Biochemist: The target is the bacterial protein TonB: MKALKVLLVFGFTYLLSGSLFSADKGYLEDGTTVVEVARVSFPAPEFPRRALRLGVEGTVRLEFDIAADGSVLDPYVVESNPPGVFDRNAIKAVRKALYEPPTYNGASVKVNNVQIDLTFKLD

The starting minibinder has 63 residues: NYEEAMKMKERLEEEFIKKFFEFDEDENGGSPNDKDKLKFQLYMQKIQYFQKYFKEYEEKEKQ

Here is the predicted structure of the unmutated complex.
Amino acid sequence: MKALKVLLVFGFTYLLSGSLFSADKGYLEDGTTVVEVARVSFPAPEFPRRALRLGVEGTVRLEFDIAADGSVLDPYVVESNPPGVFDRNAIKAVRKALYEPPTYNGASVKVNNVQIDLTFKLD
Amino acid sequence: NYEEAMKMKERLEEEFIKKFFEFDEDENGGSPNDKDKLKFQLYMQKIQYFQKYFKEYEEKEKQ
């Protein structure tokens, strides 16, 4: 009865536009033009056995390029905490990831310097 | 200060990695006990504290 006016004030739109739409992004060859990229598939990284048994969690920050066909190029670890524990498993996972072929102004493009964080958490 | 915090974080990271890869499960009966797991969790909490400090410091320098 009285709730219809609240729904028309864009309250619903505000809730939908929250942090649910965090996108990966990188740059064109000019180093300044931002291009958003979308994941098609990103396999879950394997949790290292020793870390699992010792109850160790961590994060790995990766940087890579995305080729015009959507494949991941030249991934490397920018930073990890703890260092050296999760790095290999993170790299292995991102090498198998696939993105939608990036476009800019209707043309196929390579996107550079995409950074993402991978979190290794235990339940 | 920033340089001292960085040296402390690096020292903690080195100690963590050494103990993590040197942990001898055979001497501990094949599985880490709760005391061992707590030790590694405390190391990680201290390292994460420094990581947050440096992230906040870097954000302030961009302003």

Where is the site?

Structural biologist: It takes in TonB's helical residues R49, R50, A51, R53, L54 and V85, strand residue N81, and loop residues G55 to E57 and P82 to G84. All structures and outcomes here are computed, so real binding may differ.

Biochemist: Each step changes the best binder so far, the baseline. Should F21Y in helix 1 with Q51N in helix 2 bind worse than the start?

Structural biologist: No, it is predicted to bind better and becomes the baseline. The start has no reliable placement. Now binder Y21 rests against target R50 and hydrogen-bonds to the G84 backbone, while binder N51 grazes target N81. Either replacement could contribute.

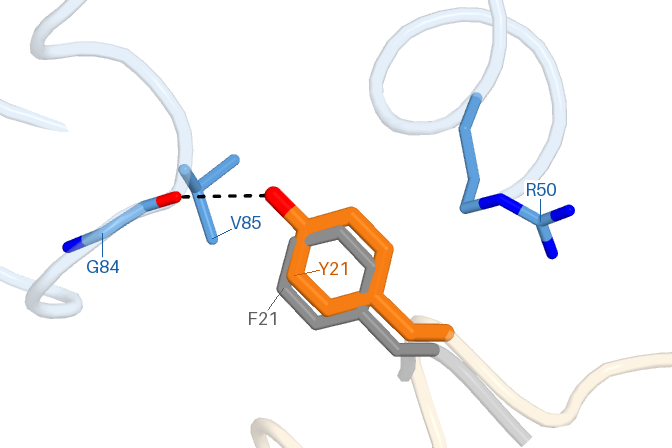
F21Y with target R50, G84 and V85, showing the old side chain in gray, the new in orange and the target in blue. Throughout, dashed lines are the polar contacts of just the one model drawn; the discussion ignores those that don't recur across predictions.

Biochemist: How does I17L in helix 1 with M44W in helix 2 rank?

Structural biologist: The baseline is predicted to bind more strongly. Its I17 brushes target P82, P83 and V85, and its M44 lies against N81 and P82. The variant has no dependable pose, perhaps because tryptophan is too bulky there.

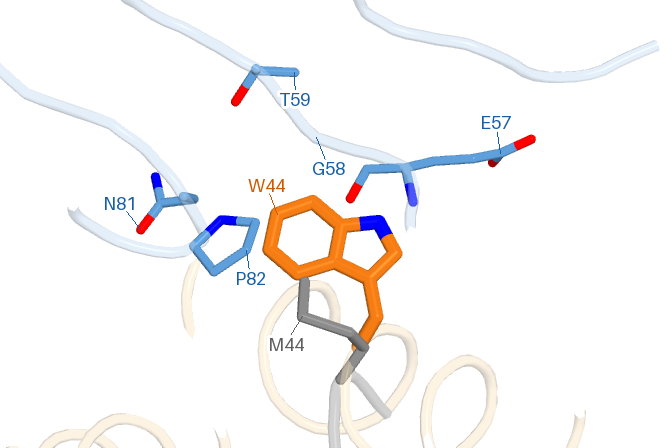
M44W with target E57, N81 and P82.

Biochemist: How is binding affected by I17L with the loop replacement E25M?

Structural biologist: Positively, in the prediction, and both are kept. Binder residue 25 trades a salt bridge to target R53 for packing along R50, R53 and L54, which may suit a flexible, nonpolar chain. Binder L17 makes only light contact, and Y21 loses its hydrogen bond.

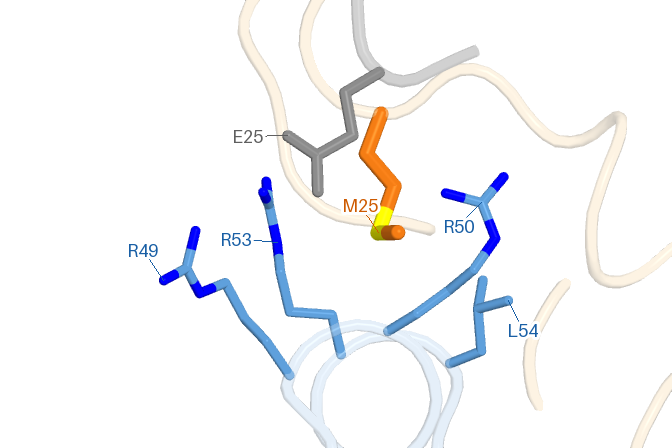
E25M with target R50, R53 and L54.

Biochemist: Should L17I, F20Y and E22D in helix 1, plus F23N in the loop, weaken binding?

Structural biologist: Yes, predicted binding is far worse, with no convincing pose. In the baseline, binder F20 nestles among target R50, A51, L54, V56 and V85, and binder F23 covers L54. Making these two more polar may matter more than altering the glancing contacts of binder L17 and E22.

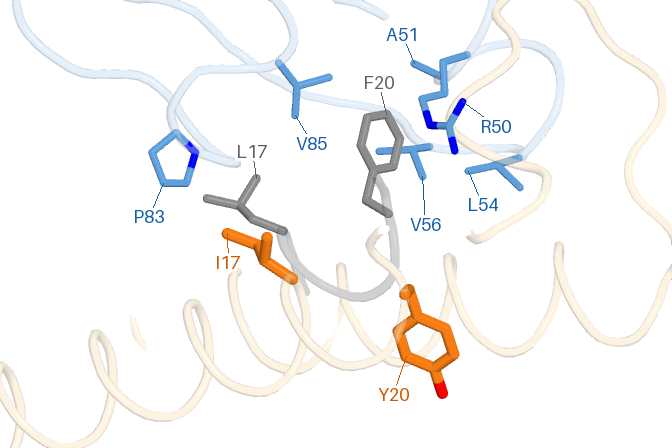
F20Y and L17I laid onto the earlier pose, with target R50, L54, P83 and V85.

Biochemist: Which binds more strongly, the baseline or F20Y with K37I in helix 2?

Structural biologist: The baseline, by prediction. Binder Y20 retains phenylalanine's contacts and adds a hydrogen bond to the target's A51 backbone, but binder Y21 comes off R50. Binder residue 37 touches lightly either way. The new bond may not repay the cost of taking a hydroxyl out of water.

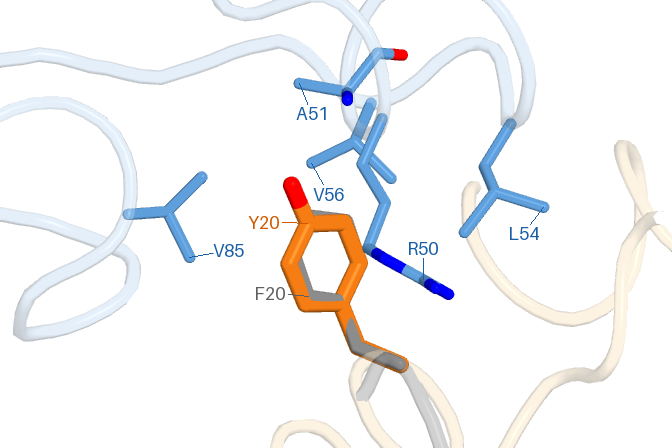
F20Y with target R50, A51, L54, V56 and V85.

Biochemist: What do M44L, I47V and N51G in helix 2 do?

Structural biologist: They lower predicted binding. Binder L44 keeps target P82 but loses N81, binder V47 still skims N81, and binder G51 loses that light contact. Shorter side chains may cover this edge poorly, and glycine can also destabilize a helix.

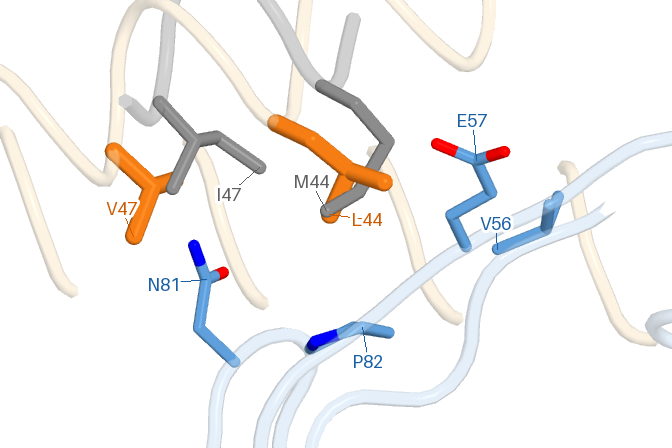
M44L and I47V with target N81 and P82.

Biochemist: Would E27D in the loop with Q48N in helix 2 bind worse?

Structural biologist: No, it is expected to bind better, so both carry forward. Binder N48 hydrogen-bonds to target N81, which glutamine only grazes, so the shorter amide may fit better. Binder D27, like E27, has no stable contact. Elsewhere, binder Y21 regains its bond to target G84, and binder M44 reaches V56.

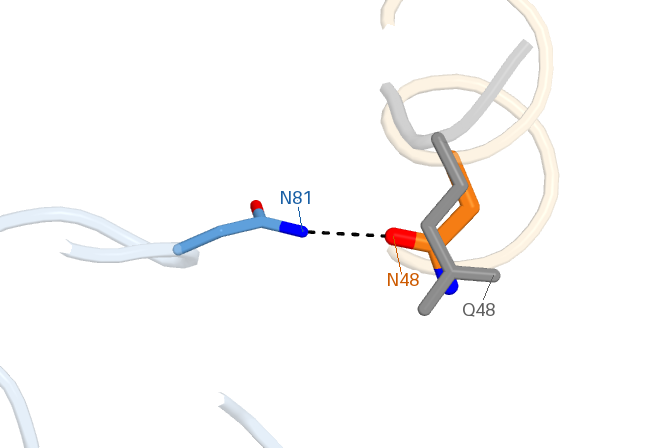
Q48N with target N81.

Biochemist: Rank Q45E with K60E, both in helix 2, against the baseline.

Structural biologist: They look equivalent in the prediction, and the baseline stays. Neither position engages TonB before or after. Binder Y21's hydrogen bond and some packing by binder K37 and M44 disappear without evident cost.

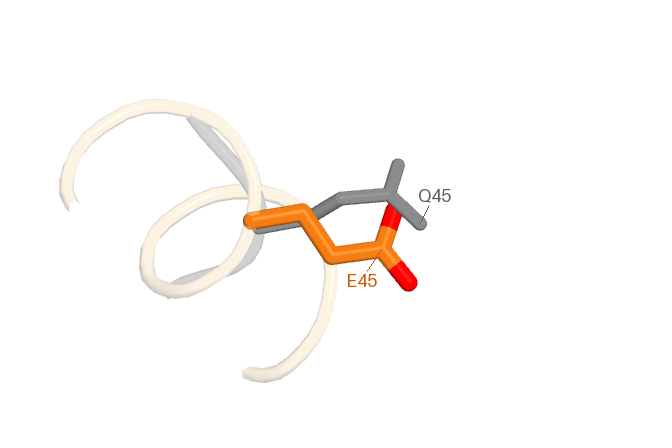
Q45E, with no target residue close enough to draw.

Biochemist: How does binding respond to F20L, M25E and K37D?

Structural biologist: The prediction is far worse, with no reliable placement. Binder F20, M25 and K37 all lean on target L54 in the baseline. Removing the ring and introducing two carboxylates plausibly spoils that nonpolar enclosure.

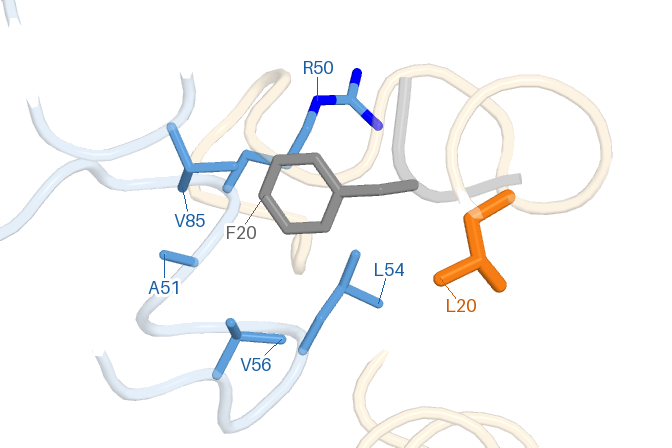
F20L laid onto the earlier pose, with target A51, L54 and V56.

Biochemist: Which is stronger, the baseline or P32Q with Q41S in helix 2?

Structural biologist: The variant is predicted to be stronger and becomes the baseline. Binder residue 32 gives up target R53 and L54, and residue 41 its slight touch on G55. Binder F23 gains target R53, while binder M25 exchanges L54 for R49. These shifts don't clearly explain the gain.

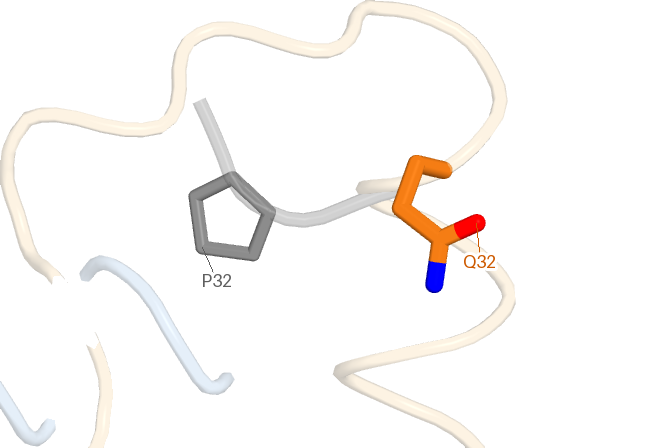
P32Q with the old binder laid onto the new pose and no target residue close enough to draw.

Biochemist: What is the effect of L17N in helix 1 with N33L in helix 2?

Structural biologist: Predicted binding falls sharply, and the pose becomes uncertain. In the baseline, binder L17 sits against target P83, and binder N33 packs and hydrogen-bonds with R53. Asparagine may suit the proline ring poorly, and leucine's side chain cannot hydrogen-bond, so either could be responsible.

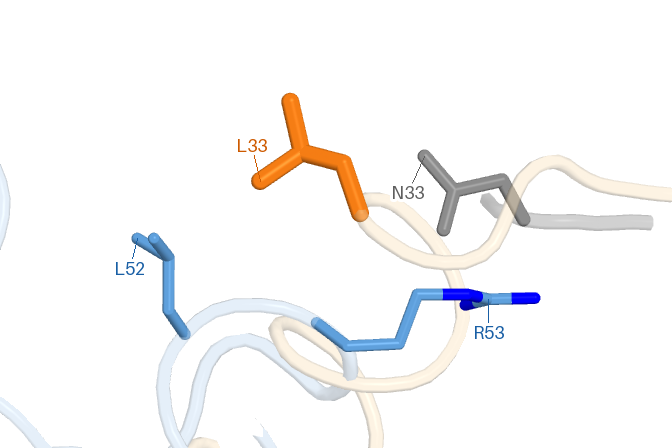
N33L laid onto the earlier pose, with target L52 and R53.

Biochemist: Should we expect weaker binding from L17Y, F20Y, Y21F and N33D?

Structural biologist: Yes, much weaker in the prediction, with no trustworthy pose. These replacements alter the binder's partners for target P83, the patch around L54, G84 and R53 all at once, so none can be singled out.

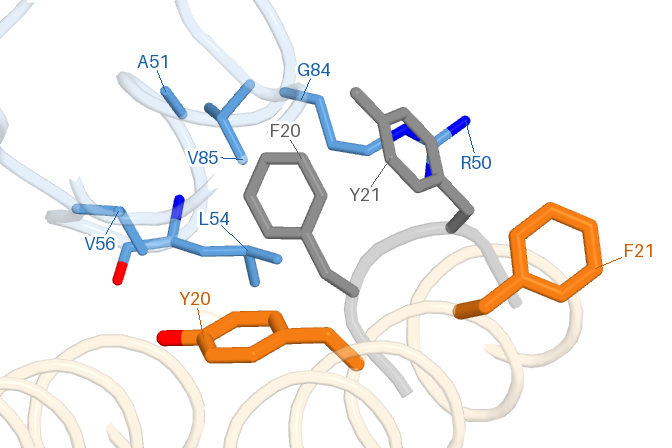
F20Y and Y21F laid onto the earlier pose, with target R50, L54 and G84.

Biochemist: How do S31K, N33L, F54L and E61M, all in binder helix 2, compare with the baseline?

Structural biologist: The variant has stronger computed binding, and all four are kept. Binder L33 lies along target R53 without asparagine's hydrogen bond, and binder L17 gains G84. The other three positions make no lasting contact before or after. The gain has no clear source, but it suggests L17N was the trouble in the earlier pairing with N33L.

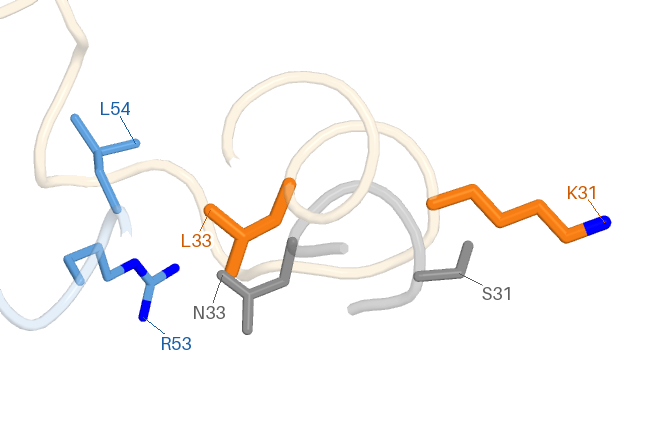
N33L and S31K with target R53 and L54.

Biochemist: How is binding affected by E13M in helix 1 with M44E?

Structural biologist: Very negatively, by prediction, leaving no settled pose. In the baseline, binder E13 rests on target P83 and binder M44 on P82. A charge against the nonpolar P82 ring may be costly, though E13M could contribute too.

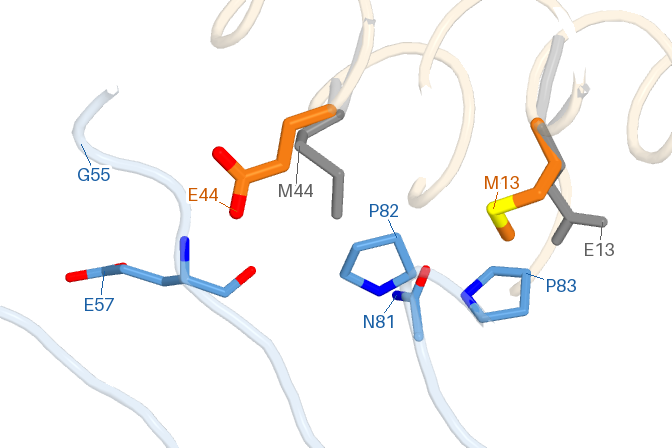
M44E and E13M laid onto the earlier pose, with target E57, P82 and P83.

Biochemist: Would G29D in the loop, with D36V and F40L in helix 2, bind worse?

Structural biologist: No, modelled binding improves, making this the baseline. Binder L40 covers target L54 and V56 as phenylalanine does, binder V36 still grazes L54, and binder residue 29 loses its brush with R53. Binder L17's packing and Y21's hydrogen bond go too. The contacts don't explain the gain, though removing a charge beside target L54 might help.

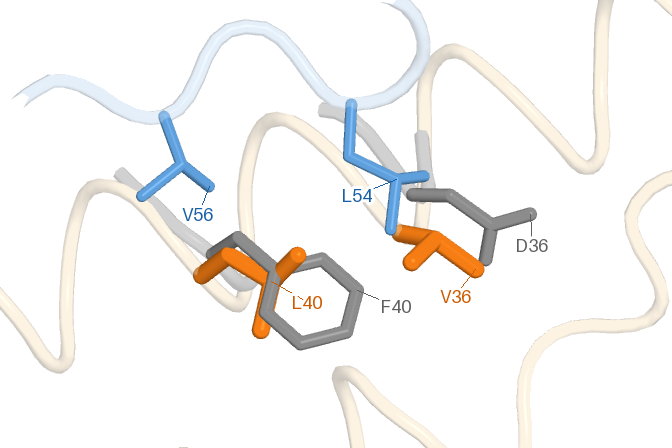
F40L and D36V with target L54 and V56.

Biochemist: Where does the combination of E13S, F20Y, D27L and L40F rank?

Structural biologist: Below the baseline in predicted binding. All four positions keep their contacts, binder Y20 adds its bond to target A51, and binder L17 and Y21 regain G84. The extra contacts don't account for the decline, but every variant carrying F20Y has lost.

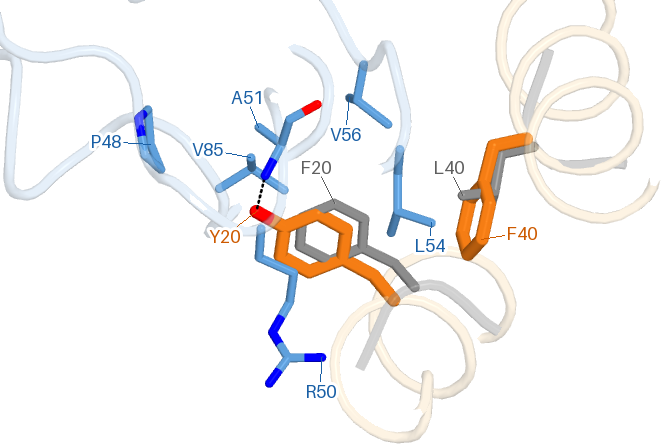
F20Y and L40F with target A51, L54 and V56.

Biochemist: What happens with F23Y and K37L?

Structural biologist: Predicted binding weakens. Binder Y23 keeps its backbone bond to target R50 and its packing against L54, but loses R53. Binder L37 meets target L54 as lysine does, while binder L40 loses V56. The reduced packing may be the reason.

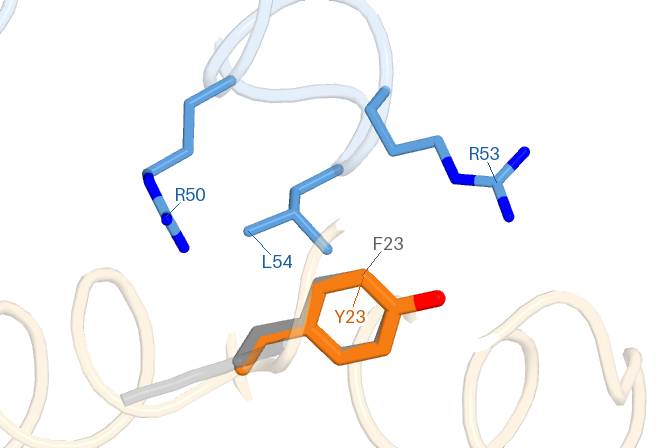
F23Y with target R50, R53 and L54.

Biochemist: Should F20D with Y21M bind worse than the baseline?

Structural biologist: Yes, it is predicted to be far worse and cannot be placed reliably. Aspartate puts a charge where binder F20 fills a largely nonpolar patch, a likely penalty, and methionine replaces the ring resting on target R50.

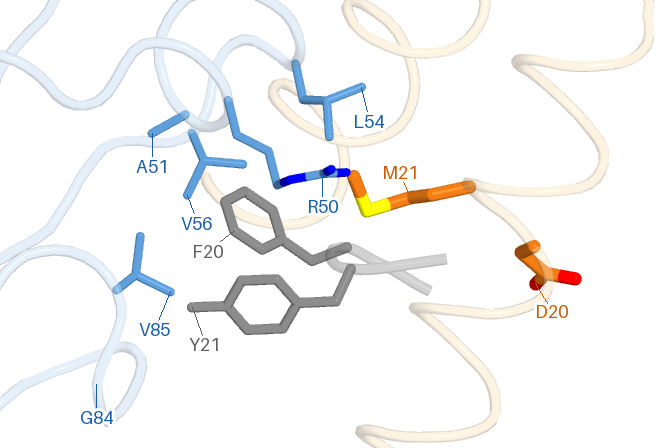
F20D and Y21M laid onto the earlier pose, with target R50, L54, V56 and V85.

Biochemist: Which design is best overall?

Structural biologist: The baseline reached with G29D, D36V and F40L, which has a confidently modelled interface and is predicted to bind far better than the start. Its sequence is: NYEEAMKMKERLEEEFLKKFYEFDMDDNDGKQLDKVKLKLSLYMQKINYFNKYLKEYEEKMKQ

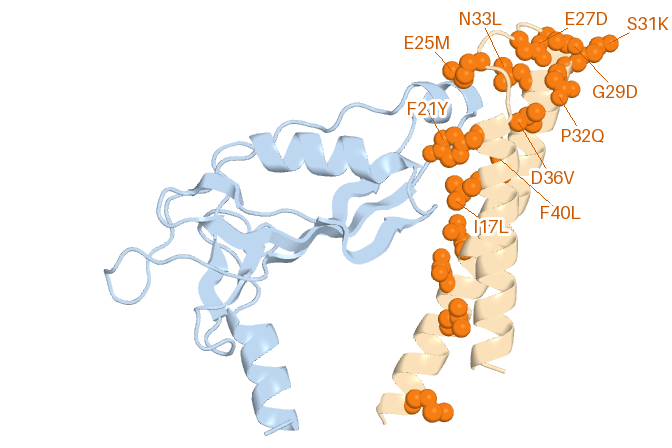
The final complex, with the target pale blue, the binder pale orange and side chains that differ from the start as orange spheres.

Biochemist: So what does TonB want from a binder?

Structural biologist: The predictions favor a nonpolar center, with binder F20 among target R50, A51, L54, V56 and V85. Around it, binder F23, K37 and L40 enclose target L54, and binder F16 spans V56 and P82. Target R50 and R53 take packing from binder Y21, F23, M25 and L33, plus hydrogen bonds from the binder backbone at 20, 23 and 27. At the other edge, binder E13 and M44 cover target P83 and P82, and the short amide of binder N48 bonds to N81.

Because the replacements come in groups, individual preferences are inferences. Still, the predictions favor keeping phenylalanine at binder positions 20 and 23, leucine at 17 and methionine at 44. They disfavor added charges or hydroxyls against the nonpolar center, even when that brings an extra hydrogen bond.